# Nanobody designs against a helix-turn-helix regulator

The target is a helix-turn-helix transcriptional regulator from Comamonadaceae.

Target sequence: MERTFSTSEEPTPEERAASSFRMLEAACREAGHFITGDGRVTDEAVAGLLGIAKDTLANWRAEGKGPRHYRIGIKGGRVTYRLDDLARWIESTRDDGPC

Starting nanobody, numbered sequentially along the chain: QVQLVESGGGLVQAGGSLRLSCAASRSVLRLYNMGWYRQAPGKQRELVADIDSEGDTNYADSVKGRFTIARDNAKNTAYLQMNSLKPEDTAVYYCNAENIFLHFIPLWGQGTQVTVSS

Predicted structure:
Amino acid sequence: MERTFSTSEEPTPEERAASSFRMLEAACREAGHFITGDGRVTDEAVAGLLGIAKDTLANWRAEGKGPRHYRIGIKGGRVTYRLDDLARWIESTRDDGPC
Amino acid sequence: QVQLVESGGGLVQAGGSLRLSCAASRSVLRLYNMGWYRQAPGKQRELVADIDSEGDTNYADSVKGRFTIARDNAKNTAYLQMNSLKPEDTAVYYCNAENIFLHFIPLWGQGTQVTVSS
């Protein structure tokens, strides 16, 4: 891979993921979603960011697909997602674009 | 859980103007490509205008120069300014949004009626 200042080059997967992360983070702050110190948000926030129902996100978790999630609290309490994992998941599932 | 609500439709005489609004609930429009479609009785739904998340616009030939699409991400609202309205613009106008990350699940509003009398 060459590091050049060519204006014709496509962004790398890492560059697209970093861009997506910044957009997700900005959207969370604009919407007033709390972001933990390690960059996690609620499943409700993720559903809003992706434009899907919370139940759709829950179904993905039950099917073992979708973004990586973390369960915290007693009795398998709240579900959280890291924004960096979400950004990487988005880039790994894109149906188009050069890779 | 994410909903689009259109407003601003109504009855107007030919040559008049209307501004349609599309407000999004529980979403952040900066993450969406937005569009307006219309459907006249007995016809297929057709694209009128769209605006992507970066602000680039596209218009159907039949409305170029008369209609302007805009977005206000701070208010979670997209707009369609319709000038020089003609009777053939009579239709139900639908707001559409596609999340920039998940293109396969478009959102649609319920529609707002625009009627242009001669």

Every structure and effect here is computed rather than measured, with each design judged on its predicted interface.

## CDR1 and the middle of CDR3

The first design replaces F with L at position 101 in CDR3, where the ring rests against target S20, M23, L24, L50 and I90. It scores below the starting nanobody. No reliable pose emerges, perhaps because leucine is too small for this mostly hydrophobic patch.

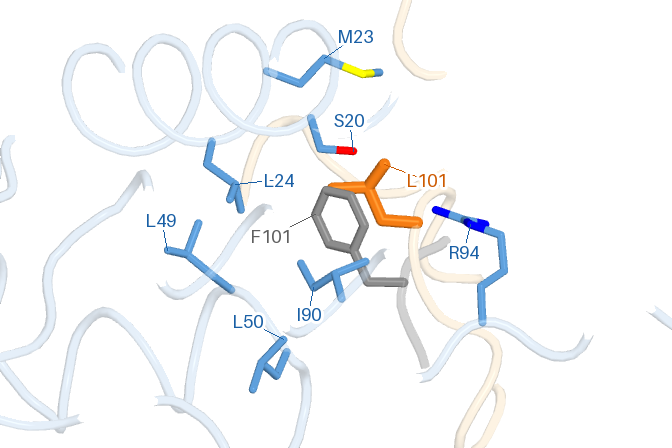
F to L at position 101 near target M23, L24 and I90, with the old side chain gray, the new one orange and target residues blue. Only one of the repeated predictions is pictured each time, with dashes for its possible hydrogen bonds; the text follows the consensus of the predictions, so the two can differ.

Next comes Y to F at position 32 in CDR1, where tyrosine hydrogen-bonds to the backbone of target G51. The design scores above the start and becomes the best design so far. The ring now packs on G51, and binder V28 gains a backbone hydrogen bond with target G48, although binder F101 loses target L50. Removing the hydroxyl may let CDR1 settle more closely.

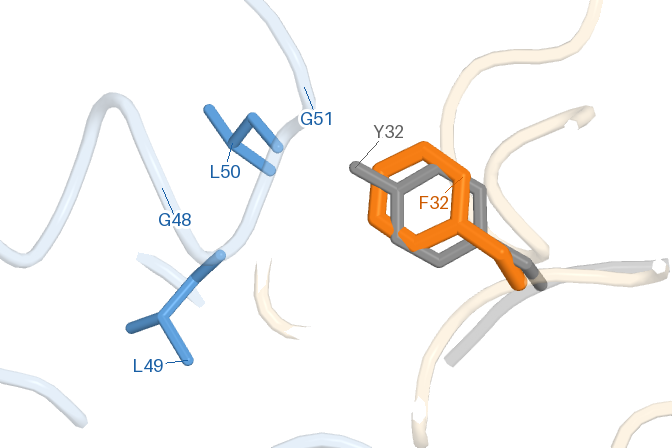
Y to F at position 32, beside target G48 to G51.

One design pairs R to L at position 30 with N to D at position 99. In CDR1, R30 touches target A27 and forms a salt bridge with target E30; in CDR3, N99 hydrogen-bonds to the backbone of target L49 and touches target L50. It scores far below the best design so far, and its placement is uncertain. Aspartate lacks asparagine's donor group and may sit poorly beside backbone carbonyls, but either replacement could be responsible.

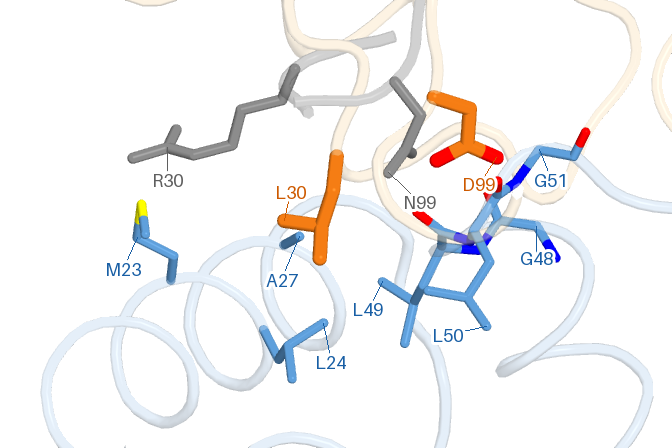
R to L at position 30 and N to D at position 99, laid onto the earlier design's pose near target A27, L49 and L50.

V to A at position 28 comes with R to G at position 30. Binder V28 touches target A27 and A31 besides bonding to G48, while binder R30 has its salt bridge. The pair scores below the best design so far. Alanine keeps only target A27, and glycine hardly reaches target E30. A new salt bridge from binder R26 to target E44 apparently cannot offset the losses.

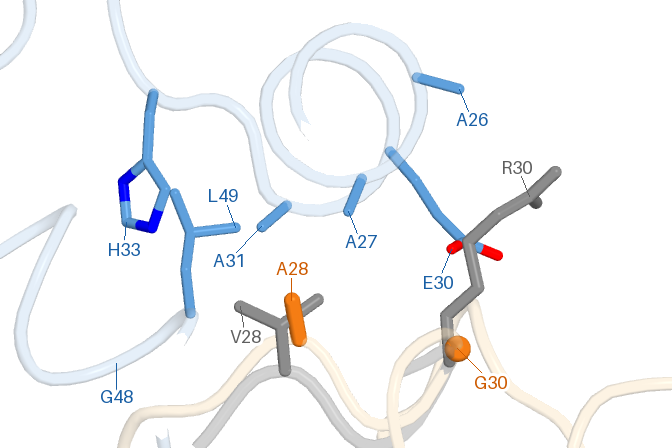
V to A at position 28 and R to G at position 30, near target A27, E30 and A31.

Another design combines V to L at position 28, against target A27, A31 and G48, with F to H at position 101, against target S20, M23, L24 and I90. Its score falls far below the best design so far. The model cannot place it confidently. A polar ring plausibly suits the hydrophobic patch poorly, though the larger leucine may also contribute.

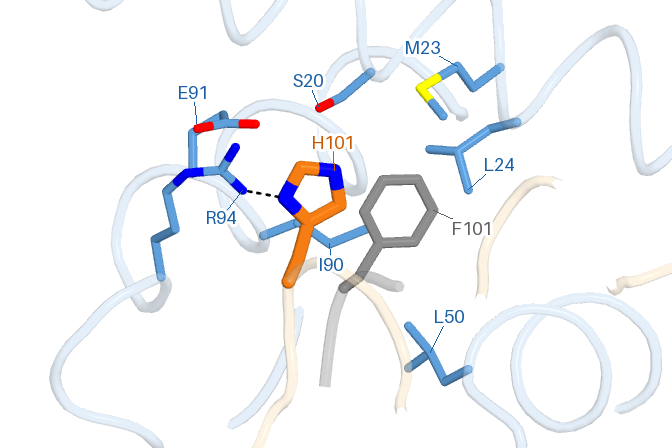
F to H at position 101, near target M23, L24 and I90.

## The end of CDR3 and neighboring CDR1

P to H at position 106 alters a CDR3 residue with no consistent target contact. This design scores above the best design so far and takes its place. Histidine makes no consistent contact either, but binder F104 gains target G97 and P98, and binder I105 gains target L50. Releasing proline's backbone constraint may let these neighbors reach the surface.

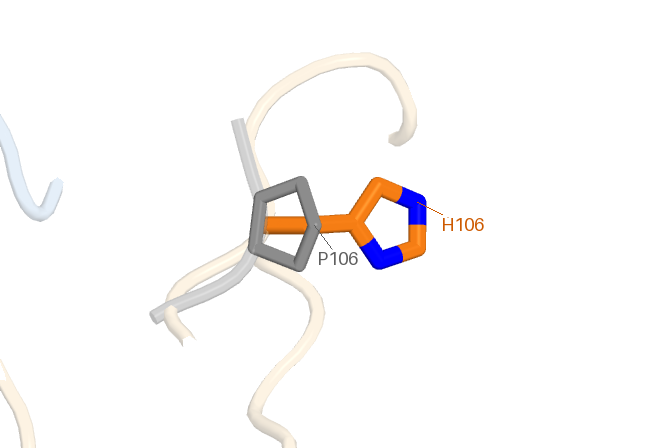
P to H at position 106, with no target residue close enough to be drawn.

The next replacements are V to P at position 28, still against target A27, A31 and G48, and F to W at position 104, which lies along the target loop from R94 to P98. Together they score above the best design so far, and both are kept. Proline packs on target A27 and L49, tryptophan concentrates on target G97 and P98, and binder S27 now hydrogen-bonds to the backbone of target G48. A stiffer CDR1 or a broader ring could explain the gain.

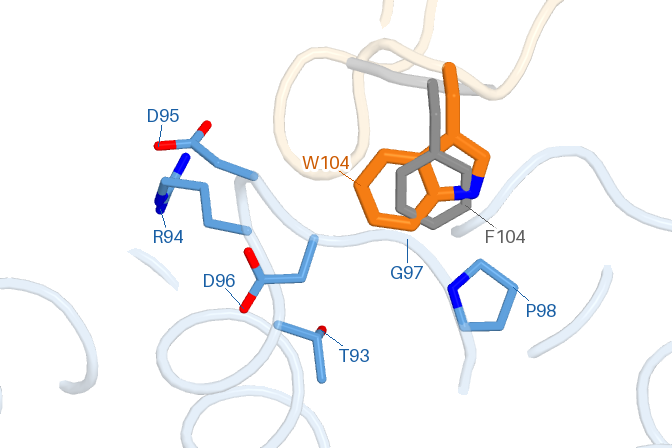
F to W at position 104, beside target T93 to P98.

S to V at position 27 is paired with L to R at position 107. The serine makes that bond to target G48, and the leucine rests on target G51. The result scores far below the best design so far. Both new side chains only graze their partners. Valine has no hydroxyl to offer, which may matter, although arginine's share is unknown.

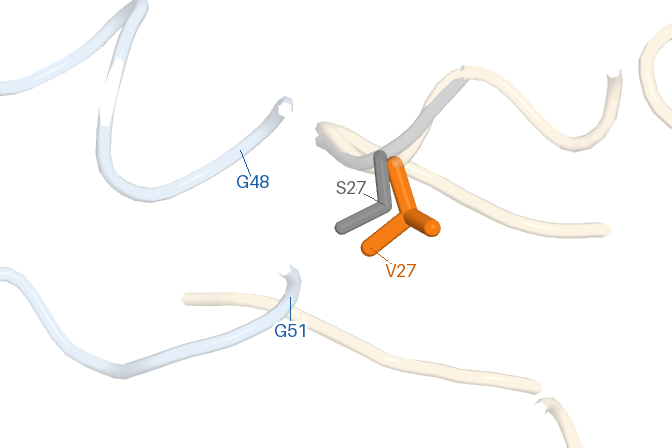
S to V at position 27, near target G48 and G51.

## Around target L50, G51 and I90

F to V at position 32, on target G51, joins F to L at position 101, on the patch around target M23. This design scores far below the best design so far. It has no dependable pose, possibly because shrinking both rings removes too much packing surface.

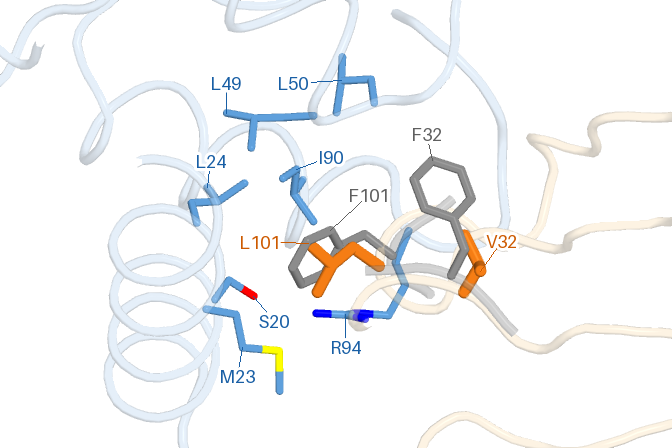
F to L at position 101 and F to V at position 32, with target M23, L24, L50 and I90.

Next are P to Y at position 28, which touches target A27 and L49, and N to V at position 99, which hydrogen-bonds to the backbones of target L49 and L50. The score lands far below the best design so far. The binding pose is unresolved. Tyrosine may crowd a small site, and valine's side chain cannot make hydrogen bonds.

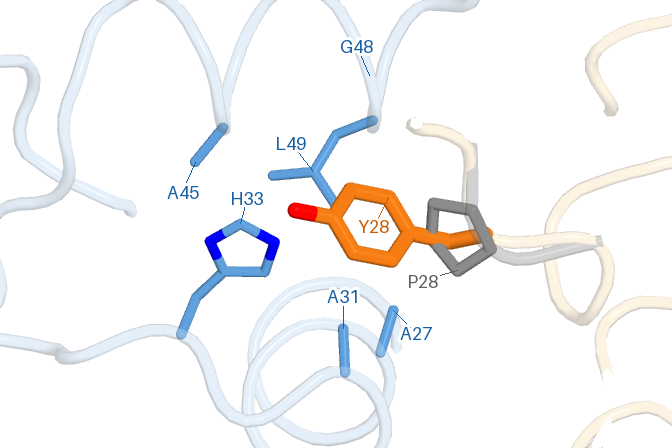
P to Y at position 28, near target A27, A31 and L49.

F to Y at position 101 adds a hydroxyl to the ring contacting target S20, M23, L24 and I90. It scores below the best design so far. Tyrosine keeps target S20 and I90 and reaches R94, but gives up M23 and L24. The hydroxyl probably draws the ring away from its hydrophobic partners.

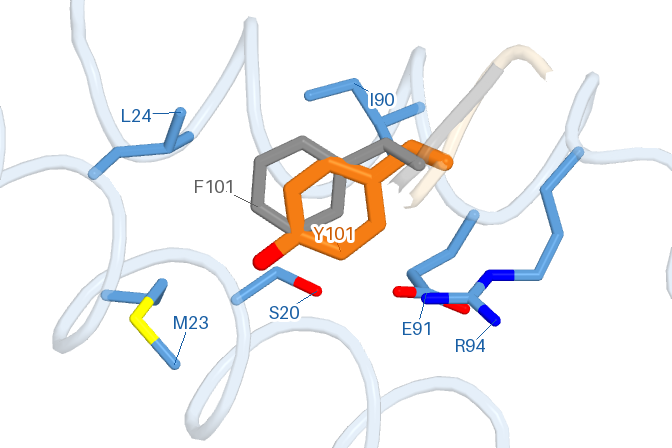
F to Y at position 101, among target S20, M23, L24, I90 and R94.

L to N at position 107 changes the side chain resting on target G51. The design scores about level with the best design so far and is not adopted. Asparagine hydrogen-bonds to the G51 backbone, and binder Q1 picks up target I52 and A53. Polar contact seems a fair trade for packing here.

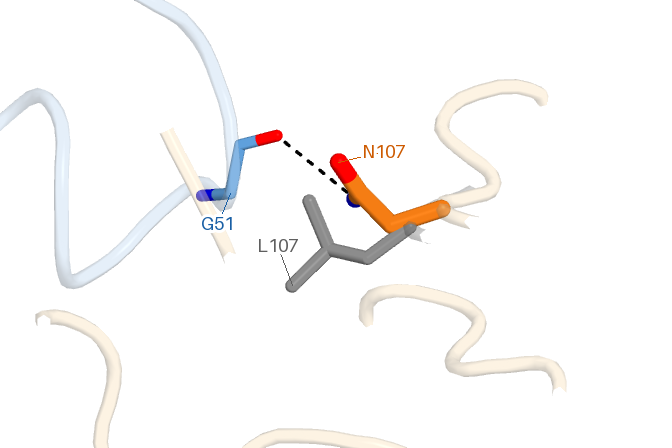
L to N at position 107, beside target G51.

F to L at position 101, against target S20, M23, L24 and I90, is now tried alone in the current background. It scores below the best design so far. Leucine retains three of these partners but misses M23, and binder N99 stops packing on target L50, suggesting that the smaller side chain loosens the fit.

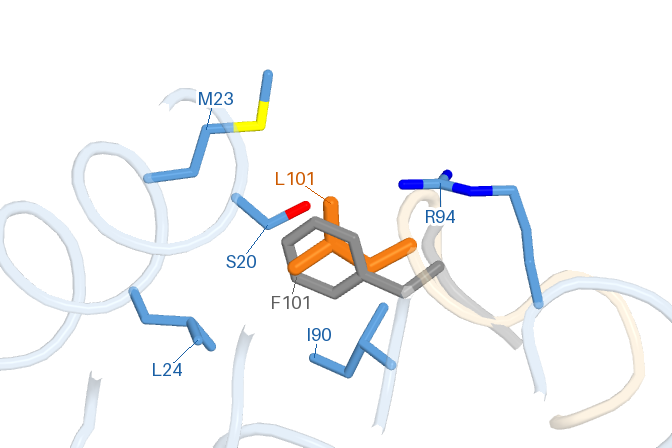
F to L at position 101, near target S20, M23, L24 and I90.

## CDR2 and the edge near target E30

R to S at position 30 accompanies D to N at position 52 in CDR2. By now the arginine packs on target A27 without a steady salt bridge, and the aspartate has no regular target contact. The design scores above the best design so far, so both replacements carry forward. Serine hydrogen-bonds to target E30, while asparagine still has no regular partner. A short donor may be easier to hold in place than arginine, but removing aspartate's charge could also help.

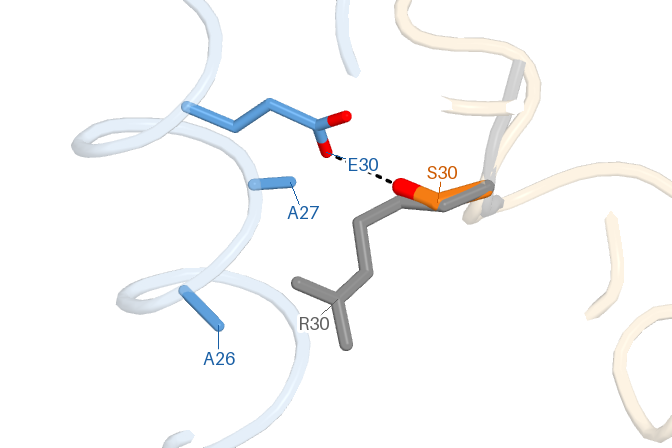
R to S at position 30, near target A26, A27 and E30.

S to I at position 53 changes another CDR2 residue without a lasting target contact. Its score matches the best design so far, roughly, and serine stays. Isoleucine only brushes target M23, probably too lightly to matter.

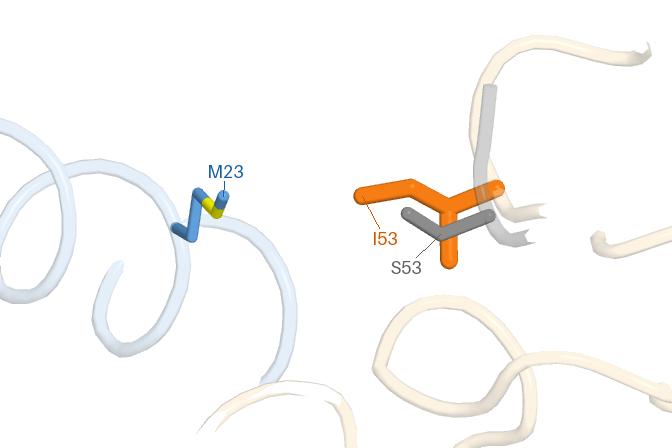
S to I at position 53, near target M23.

One design couples S to I at position 30, which bonds to target E30, with I to N at position 100, which packs on target M23. It scores far below the best design so far. The new isoleucine touches target A27 but loses the hydrogen bond, while asparagine scarcely meets target M23 and R94. Each site plausibly receives the opposite of the polarity it prefers.

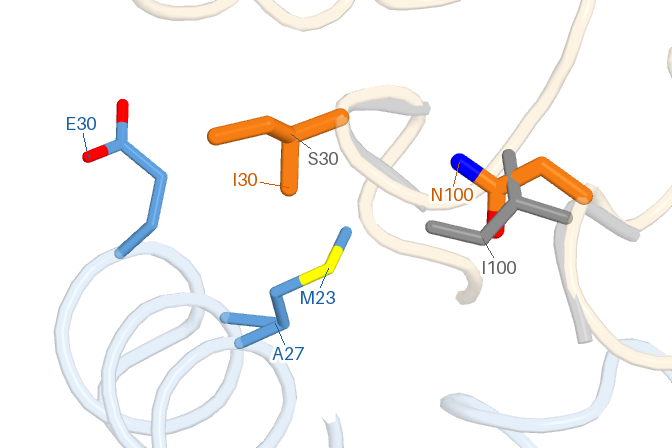
S to I at position 30 and I to N at position 100, with target M23, A27 and E30.

## Contacts near target G48, G51 and M23

F to N at position 32, now on target L50 and G51, comes with H to K at position 103, which grazes target D95. The pair scores below the best design so far. Neither new residue holds a contact, and binder I105 loses target L50. The missing ring is the likelier cause, since histidine was making little contact.

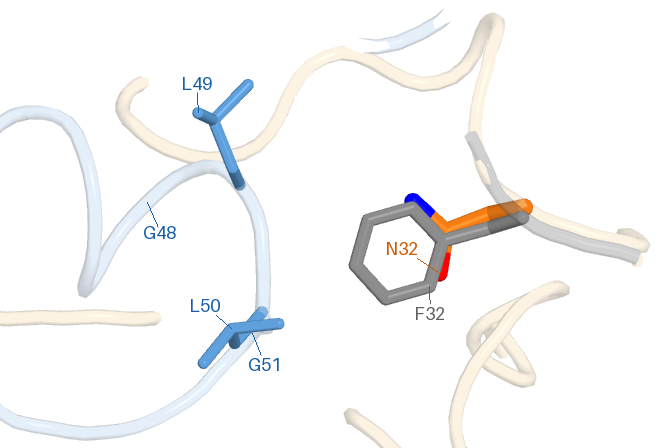
F to N at position 32, beside target G48 to G51.

S to I at position 27, the hydrogen-bond partner of target G48, is combined with L to E at position 107, on target G51. This scores far below the best design so far. Isoleucine packs on G48 without bonding, and glutamate hardly touches G51. As with valine and arginine earlier, the lost hydroxyl and the added charge cannot be separated.

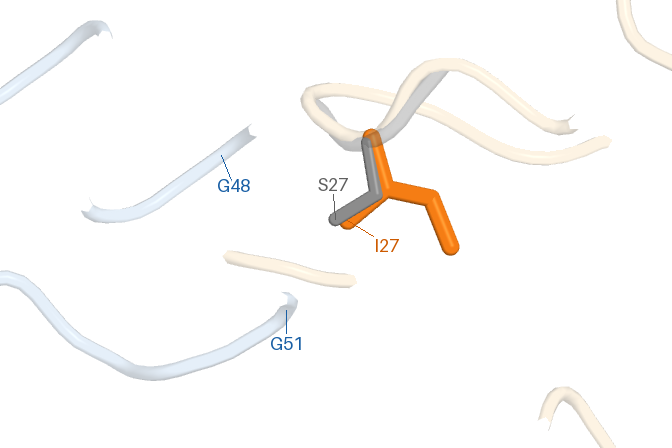
S to I at position 27, near target G48 and G51.

F to L at position 101 returns, with the ring still on target S20, M23, L24 and I90. The design scores below the best design so far. Leucine gains a backbone hydrogen bond to target R94 but again misses M23, and binder F32 and N99 stop packing on target L50. New bonds apparently do not compensate for the lost packing.

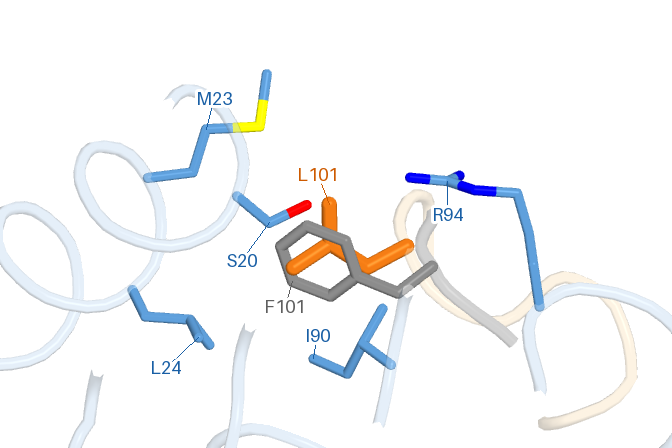
F to L at position 101, with target S20, M23, L24, I90 and R94.

## What this target wants from a binder

The best design overall carries P28, S30, F32, N52, W104 and H106. It scores far above the starting nanobody, with a confidently predicted interface.

Final sequence: QVQLVESGGGLVQAGGSLRLSCAASRSPLSLFNMGWYRQAPGKQRELVADINSEGDTNYADSVKGRFTIARDNAKNTAYLQMNSLKPEDTAVYYCNAENIFLHWIHLWGQGTQVTVSS

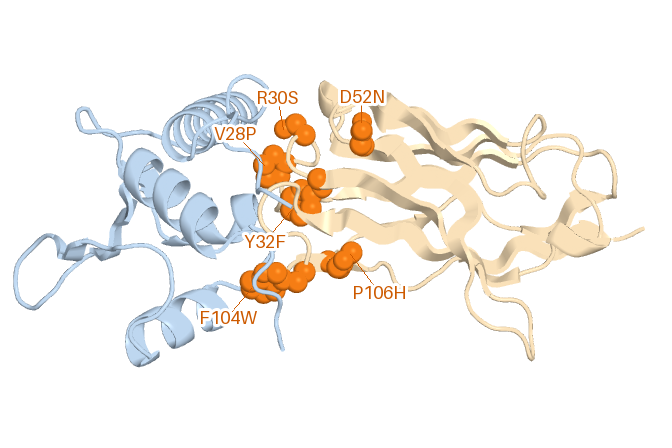
The final complex, with the target pale blue, the binder pale orange and side chains that differ from the start as orange spheres.

The predictions favor hydrophobic packing on the target's helices. Binder F101 is the clearest case, covering target S20, M23, L24 and I90, with binder L31 and I100 also on M23. Binder F32 and I105 cover target L50 and G51, compact binder P28 fits against target A27 and L49, and binder W104 meets target W60, G97 and P98.

Around that packing, the predictions favor small, neutral hydrogen-bonding groups: binder S27 for the backbone of target G48, binder N99 for the backbones of target L49 and L50, and binder S30 for target E30. Evidence for these, and for P28 and W104, comes from paired replacements. Binder position 106 prefers histidine to proline, apparently through its neighbors, while position 107 accepts leucine or asparagine.

The predictions argue against leucine or tyrosine at binder position 101. Less certainly, they disfavor small side chains at 32, bulky ones at 28, hydrophobic ones at 27, 30 or 99, a polar one at 100, and charge at 99 or 107.